# Shaping a minibinder against a midge glutathione transferase

The target, a glutathione transferase from Chironomini: MSPIKLYYSPLSTPSRAILMAIRNMNIDVEVITLDILKGEHRQGEFPKINPRMIVPTLVDDDFVLCESKAILMYLPQKMGMCKGRNLYPKCPKMRALVHQRLLFDSCDFYPTINEIIGMSFGEEAILTVRHKAKLLKALGTMETTFLEGHEFFVGNNPTIADFAFCSSVAMLRELGFNFDEFPNINKWFESMETLKGFNELKAGAQQMGKIVTSKLKNSFSDL

The starting binder, 92 residues long: MARLIRYVIQQLIRVMKSDDGDGSPEEIEILFDLLIMLLQPVKNDPKLRKAYKKLLKAVFEMRKDVPDGDDDVDEFAERLAAAFRELERAKA

Folding the sequences together gives this model.
Amino acid sequence: MSPIKLYYSPLSTPSRAILMAIRNMNIDVEVITLDILKGEHRQGEFPKINPRMIVPTLVDDDFVLCESKAILMYLPQKMGMCKGRNLYPKCPKMRALVHQRLLFDSCDFYPTINEIIGMSFGEEAILTVRHKAKLLKALGTMETTFLEGHEFFVGNNPTIADFAFCSSVAMLRELGFNFDEFPNINKWFESMETLKGFNELKAGAQQMGKIVTSKLKNSFSDL
Amino acid sequence: MARLIRYVIQQLIRVMKSDDGDGSPEEIEILFDLLIMLLQPVKNDPKLRKAYKKLLKAVFEMRKDVPDGDDDVDEFAERLAAAFRELERAKA
């Protein structure tokens, strides 16, 4: 019997979200770590498995899936409920809110973080007011619309949405962004720090944060 | 939140005064969106309602007719700063 395989990098924010979620699902997944700095995602057998050459990539027998949000939705459905945690609720309204939060991370929050990471491998890695304003706008929505009056991003129990945001917020923290104006996010993040796999996620975010900040010409505090 | 509102007002004025012709309309729109979002919590506060309405009026007037001359920008900047100072006084 072939276990589910996850092609993973600790330097990949979307990869870290999936691995932390896996740690809270108690599923048996073989983690295959690729060194993306050495280009292992572009070498050997991996390009034949996923021609997009991106991590995370999930392999379940002959089924290959990329896109971290799709993987987050797939895994809970394959194994059902995870030890009393409803990480992917079946109620249509709750499920729609989970999808809304996941799409917000993919469309309105993480892209700016990813842009900052990407430009650190270029010649002019300069943070701008536009970067900060976009992040403040997304964080404001998270603070008020998603978290006001709730312990987690969808209600008072963790869902797959929380793992996506945990990885994005952890990455942004390691880029030196100041969260003093967002007490609901801070309280929620403290809750996420108590879950399985958080230290592993934080270590990867710290590693990528050191790489990116060493190449940035300025900091968020300069803005 | 007062610190963020002050920051966004300062950046809006700075970007509008940038005369390289590159005060990005997108950057200005993002800053206006952010300012309006940050002002929502004071909307229904009876202590802050008058100051909120004055500040919001100034924000929408600037957004409708974004100034492109130094004198026009300075005039709007003073109106916005005055409205924000009124909001800060009301919170005290």

The binder's first two helices lie against a helical stretch of the target running from V129 through G140, and also reach target loop residues E181 and L223. Every structure here is modelled, and every verdict on binding comes from computation rather than measurement.

Each round makes substitutions in the binder on the template, the best design so far. Only a variant that outperforms the template replaces it.

## The two contact helices

Round 1. Binder L4 touches target L136 and E181, Q11 touches V129, I30 meets A133 and K134, and M37 meets K137 and G140. What do L4N, Q11A, I30L and M37I do together?

Prediction: The variant underperforms in silico. It cannot be placed reliably on the target, so contacts do not reveal which substitution matters.

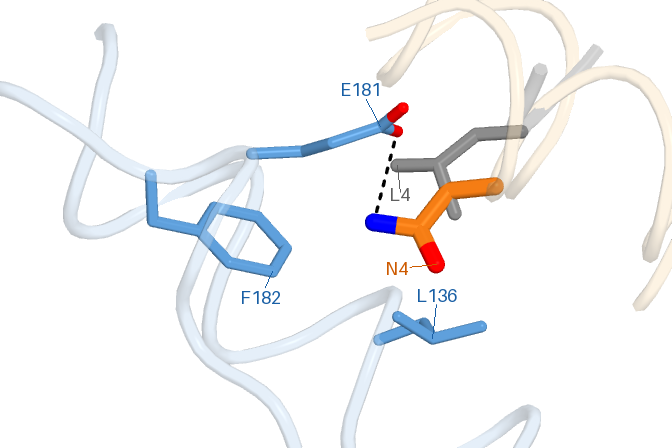
L4N near target L136, E181 and F182, with the old side chain gray, the new one orange and target residues blue. Here and below, any dashes link polar atoms that lie close in one sampled model; some don't hold up in repeat predictions, and the text doesn't count them.

Round 2. Binder Y7 rests against target K132, L136 and L223 and hydrogen-bonds to the L223 backbone. How does Y7R fare?

Prediction: It is predicted to diminish binding sharply, and the docking becomes uncertain. Arginine probably suits this spot poorly, removing a ring from nonpolar surface and bringing positive charge near K132.

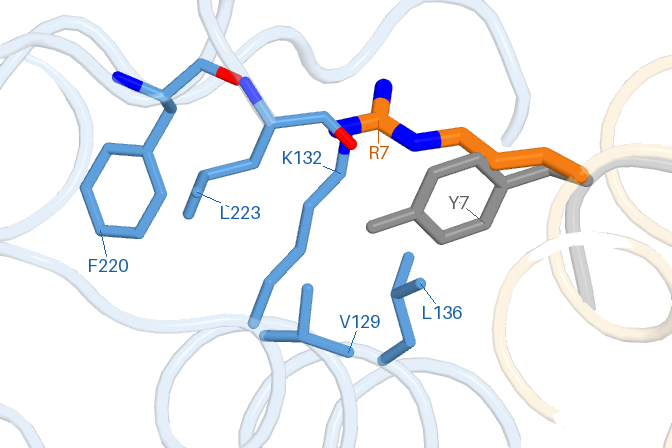
Y7R overlaid on the earlier design's pose, near target K132, L136 and L223.

Round 3. Besides those Y7 contacts, binder M1 makes a backbone hydrogen bond to target E181, and D33 forms a salt bridge with K137. What about M1R, Y7W and D33E?

Prediction: The trio outperforms in silico and becomes the template. Both polar links persist, while W7 keeps the L223 bond and reaches V129. Its broader ring may cover more nonpolar surface, though the credit cannot be divided.

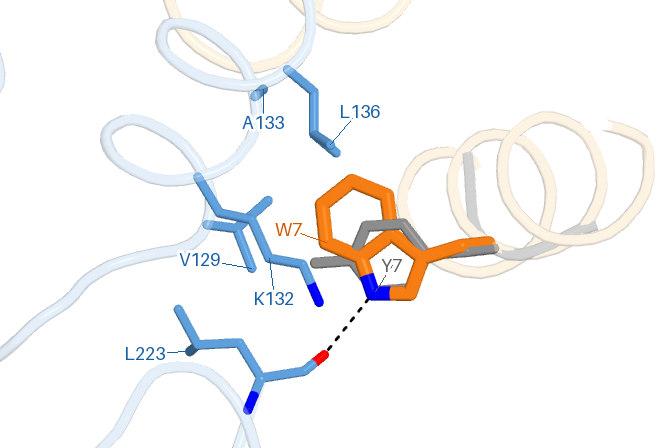
Y7W among target V129, K132, L136 and L223.

Round 4. Binder R1 bonds to target E181, I30 touches A133 and K134, and A2 and G23 have no lasting partners. What follows from R1M, A2V, G23D and I30L?

Prediction: The set is predicted to boost binding and is carried forward. M1 retains the backbone bond and V2 stays free. L30 gains R130 and D23 grazes it, so better coverage of that arginine may help.

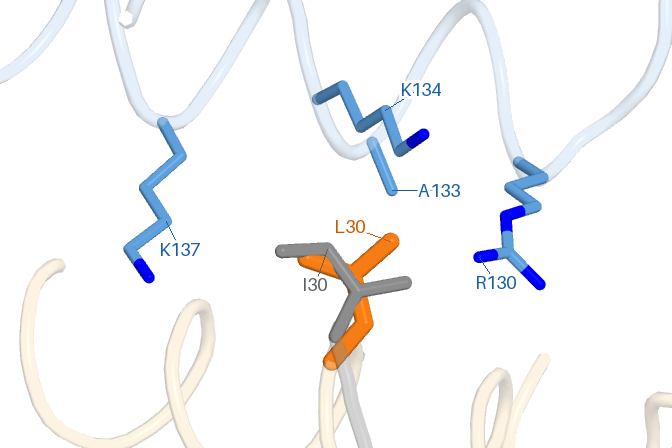
I30L beside target R130, A133 and K134.

Round 5. Binder L4 still meets target L136 and E181, E27 skims V129 and R130, and F60 is off the interface. How do L4N, E27L and F60Q compare?

Prediction: This combination outperforms in silico and is the new template. N4 adds hydrogen bonds to E181, binder V2 and R3 join in through backbone bonds, and R3 pairs with target D180. L27 settles against V129 and R130, while Q60 touches no target residue. The polar network and added packing could both contribute.

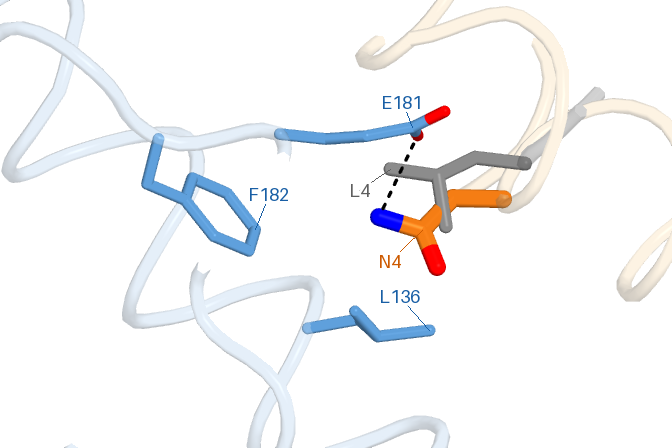
L4N next to target L136, E181 and F182.

Round 6. Binder M1 and R3 bond to target E181, R3 also pairs with D180, and L27 lies on V129 and R130. Where do M1I, R3S and L27F lead?

Prediction: Together they are predicted to diminish binding. The E181 bonds survive and F27 reaches A133, but the D180 salt bridge goes. The contacts give no clear cause.

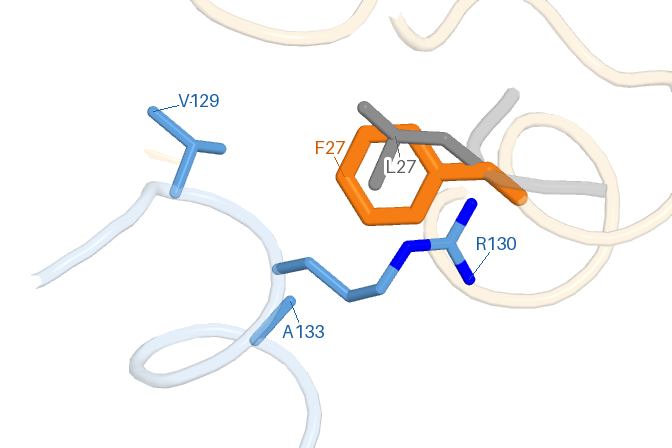
L27F facing target V129, R130 and A133.

## Around K137 and G140

Round 7. Binder M37 lies across target K137 and G140. What does M37I do alone?

Prediction: It is predicted to boost binding, and I37 joins the template. The same partners remain, and binder P41 now meets target T144. A compact, branched side chain may let the helix seat better over the tiny glycine. Round 1 included this substitution, showing how a group's result can hide a useful member.

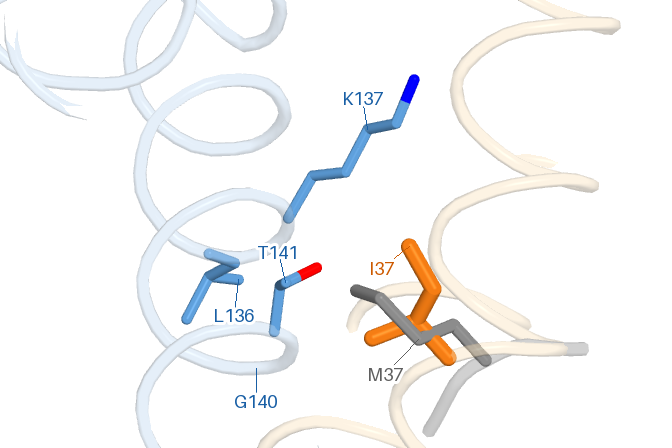
M37I opposite target K137 and G140.

Round 8. Binder R3 engages target D180 and E181, P41 touches T144, and V73 has no target partner. What comes of R3K, P41S and V73S?

Prediction: The variant underperforms in silico. K3 keeps E181 but loses D180, and S41 only brushes T144. Thinner packing at this end of the helix is one possible cause.

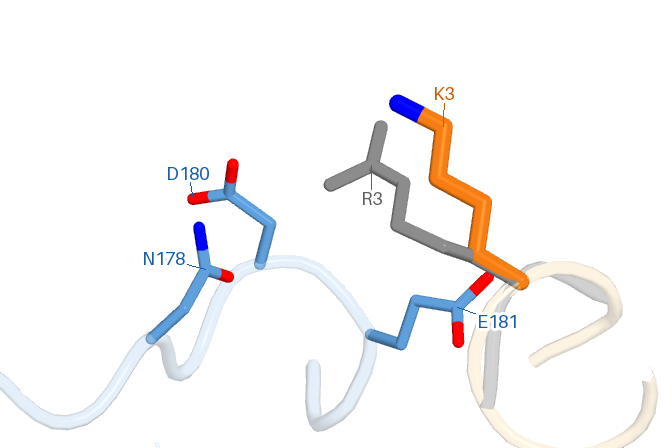
R3K near target D180 and E181.

Round 9. Binder L27 touches target R130, E33 pairs with K137, and I37 covers K137 and G140. What happens with L27R, E33T and I37V?

Prediction: A large drop in binding is predicted. R27 leaves the target, T33 cannot form the salt bridge, and V37 retains only G140. Loosening the hold on both basic residues probably hurts.

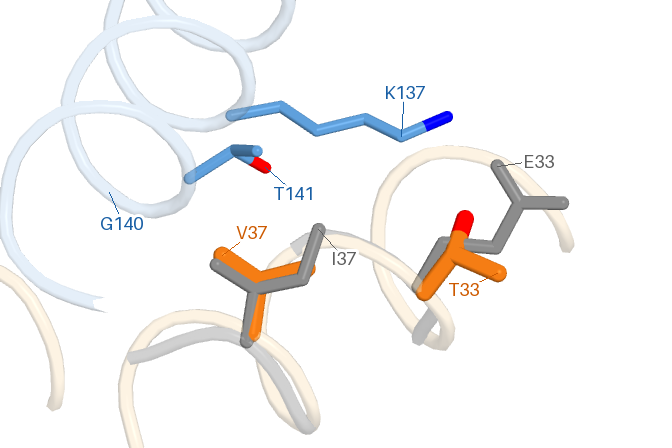
I37V and E33T by target K137 and G140.

Round 10. Binder L34 sits against target A133, L136 and K137, with I37 on K137 and G140. How do L34N and I37W perform?

Prediction: The pair underperforms badly in silico. N34 hydrogen-bonds to the target backbone but loses L136, and W37 merely grazes T141, T144 and T145. Tryptophan may be too bulky to sit over G140.

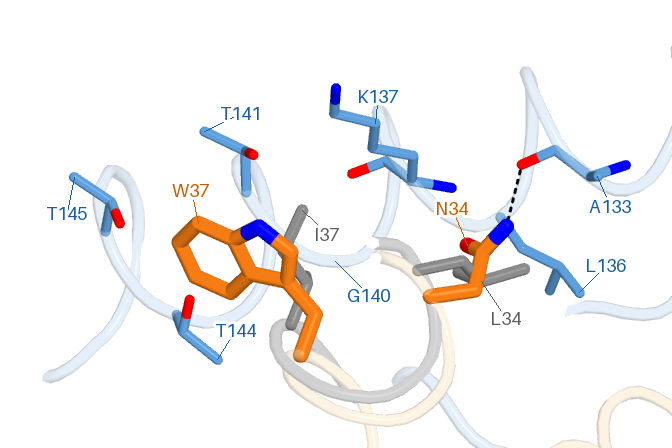
L34N and I37W along target A133, L136, K137, G140 and T144.

Round 11. Binder E26 skims target R130, E33 pairs with K137, and L38 brushes L136. What is the effect of E26D, E33R and L38W?

Prediction: They are predicted to diminish binding greatly. D26 gains a salt bridge to R130, but R33 puts positive charge beside K137. W38 reaches G140 and F182 while binder N4, W7 and I37 lose packing, suggesting crowding as well as repulsion.

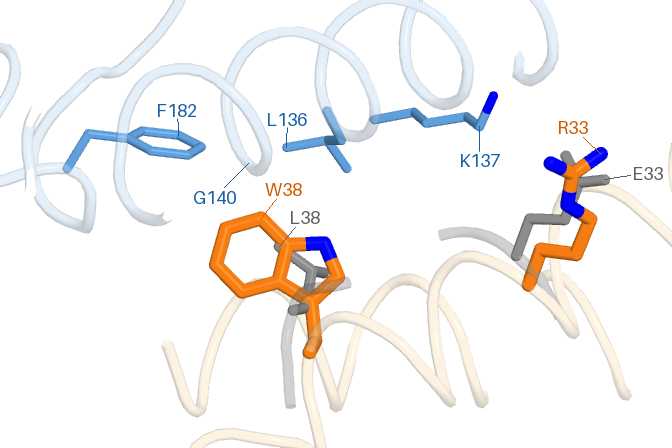
L38W and E33R near target K137, G140 and F182.

## L136 and the E181 loop

Round 12. Binder W7 spans target V129, K132, A133, L136 and L223, E26 skims R130, and L34 meets A133, L136 and K137. What about W7Y, E26N and L34I?

Prediction: This design underperforms by a wide margin in silico. Y7 gives up V129, A133 and the L223 hydrogen bond, N26 loses touch, and I34 misses L136. Reduced nonpolar coverage is a likely reason.

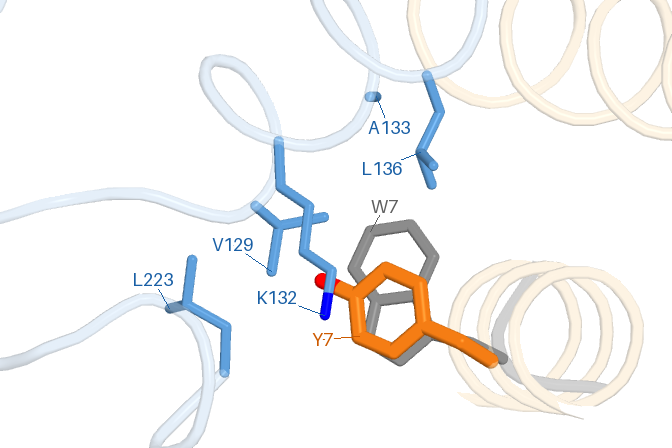
W7Y amid target V129, K132, A133, L136 and L223.

Round 13. Binder R3 engages target D180 and E181, and L38 lightly touches L136. How do R3E and L38V fare?

Prediction: Modelled binding falls steeply. E3 keeps the E181 bond without the salt bridge, V38 no longer reaches the target, and binder N4 loses L136. The shorter valine may leave a gap, though neither substitution is tested alone.

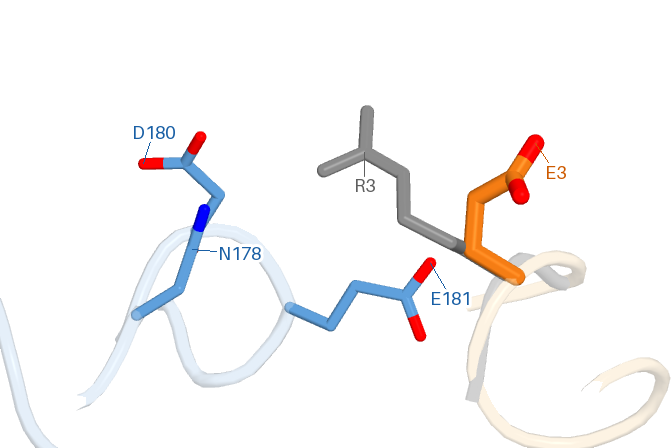
R3E beside target D180 and E181.

Round 14. Binder N4 touches target L136 and hydrogen-bonds to E181. What does N4Y do?

Prediction: This single substitution is predicted to diminish binding severely. Y4 gains F182 and the N178 backbone, but positions 2, 3 and 4 all lose their hydrogen bonds to E181. The ring appears to disrupt a network that the small amide supports.

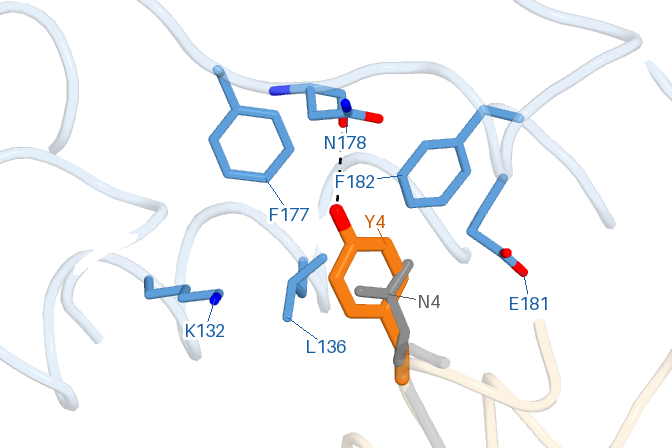
N4Y among target L136, N178, E181 and F182.

## The polar contacts along the site

Round 15. Binder D23 rests on target R130, E26 skims it, and E33 both lies against and pairs with K137. What results from D23T, E26M and E33D?

Prediction: The variant underperforms heavily in silico. T23 loses contact, M26 stays marginal, and D33 keeps the salt bridge without the packing. Removing two acids near R130 and shortening the one at K137 may each cost something.

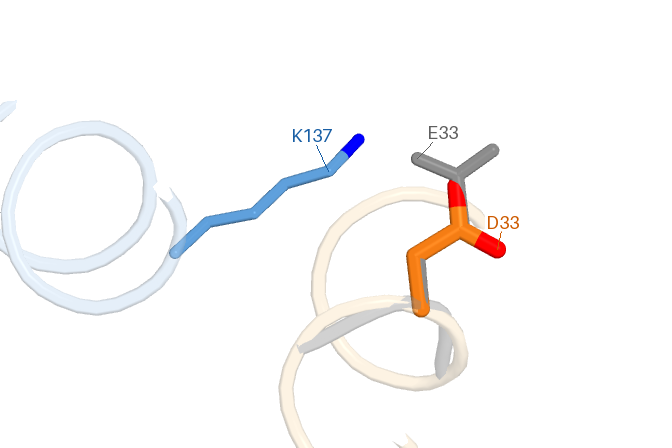
E33D facing target K137.

Round 16. Binder R3 engages target D180 and E181, while L34 meets A133, L136 and K137. What do R3E and L34T bring?

Prediction: The pair is predicted to boost binding and becomes the template. T34 hydrogen-bonds to the A133 backbone while keeping L136, which N34 and I34 both lose, and binder L38 now reaches F182. E3 still holds E181, so the D180 salt bridge looks dispensable. R3E's return also casts suspicion on L38V in round 13.

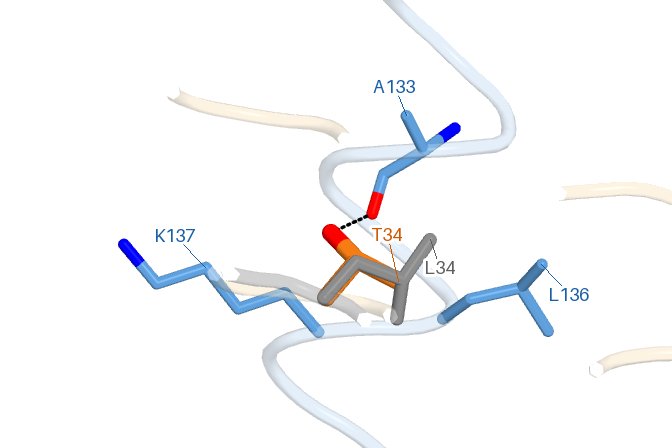
L34T against target A133, L136 and K137.

## The whole interface

The round 16 design is the overall best, far outperforming the start in silico with a confidently modelled interface: MVENIRWVIQQLIRVMKSDDGDDSPELIELLFETLIILLQPVKNDPKLRKAYKKLLKAVQEMRKDVPDGDDDVDEFAERLAAAFRELERAKA

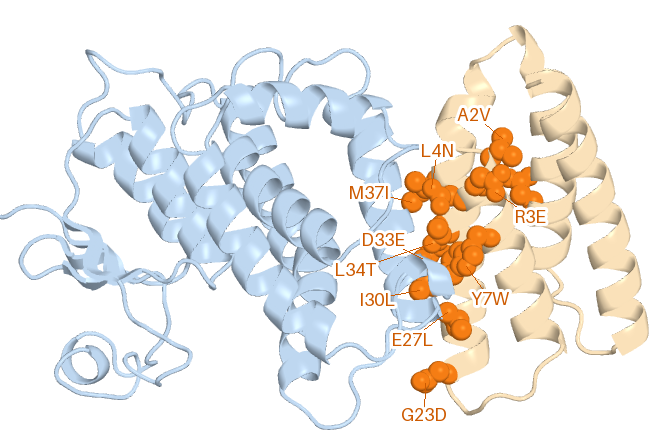
The final complex, with the target pale blue, the binder pale orange and side chains that differ from the start as orange spheres.

The predictions favor a binder whose first residues hydrogen-bond to target E181, with a small amide at position 4, and whose tryptophan at 7 covers V129, K132, L136 and L223. On the second helix, they favor aspartate at 23 and leucine at 27 near target R130, leucine at 30 over A133, and glutamate at 33 paired with K137. Threonine at 34 combines a hydrogen bond with packing, isoleucine at 37 fits over G140, and L38 and P41 extend the interface to target F182 and T144.

The clearest things to avoid, each tested alone, are arginine at 7 and tyrosine at 4. Grouped substitutions also argue against positive charge at 27 or 33, and against either tryptophan or the smaller valine at 37 or 38.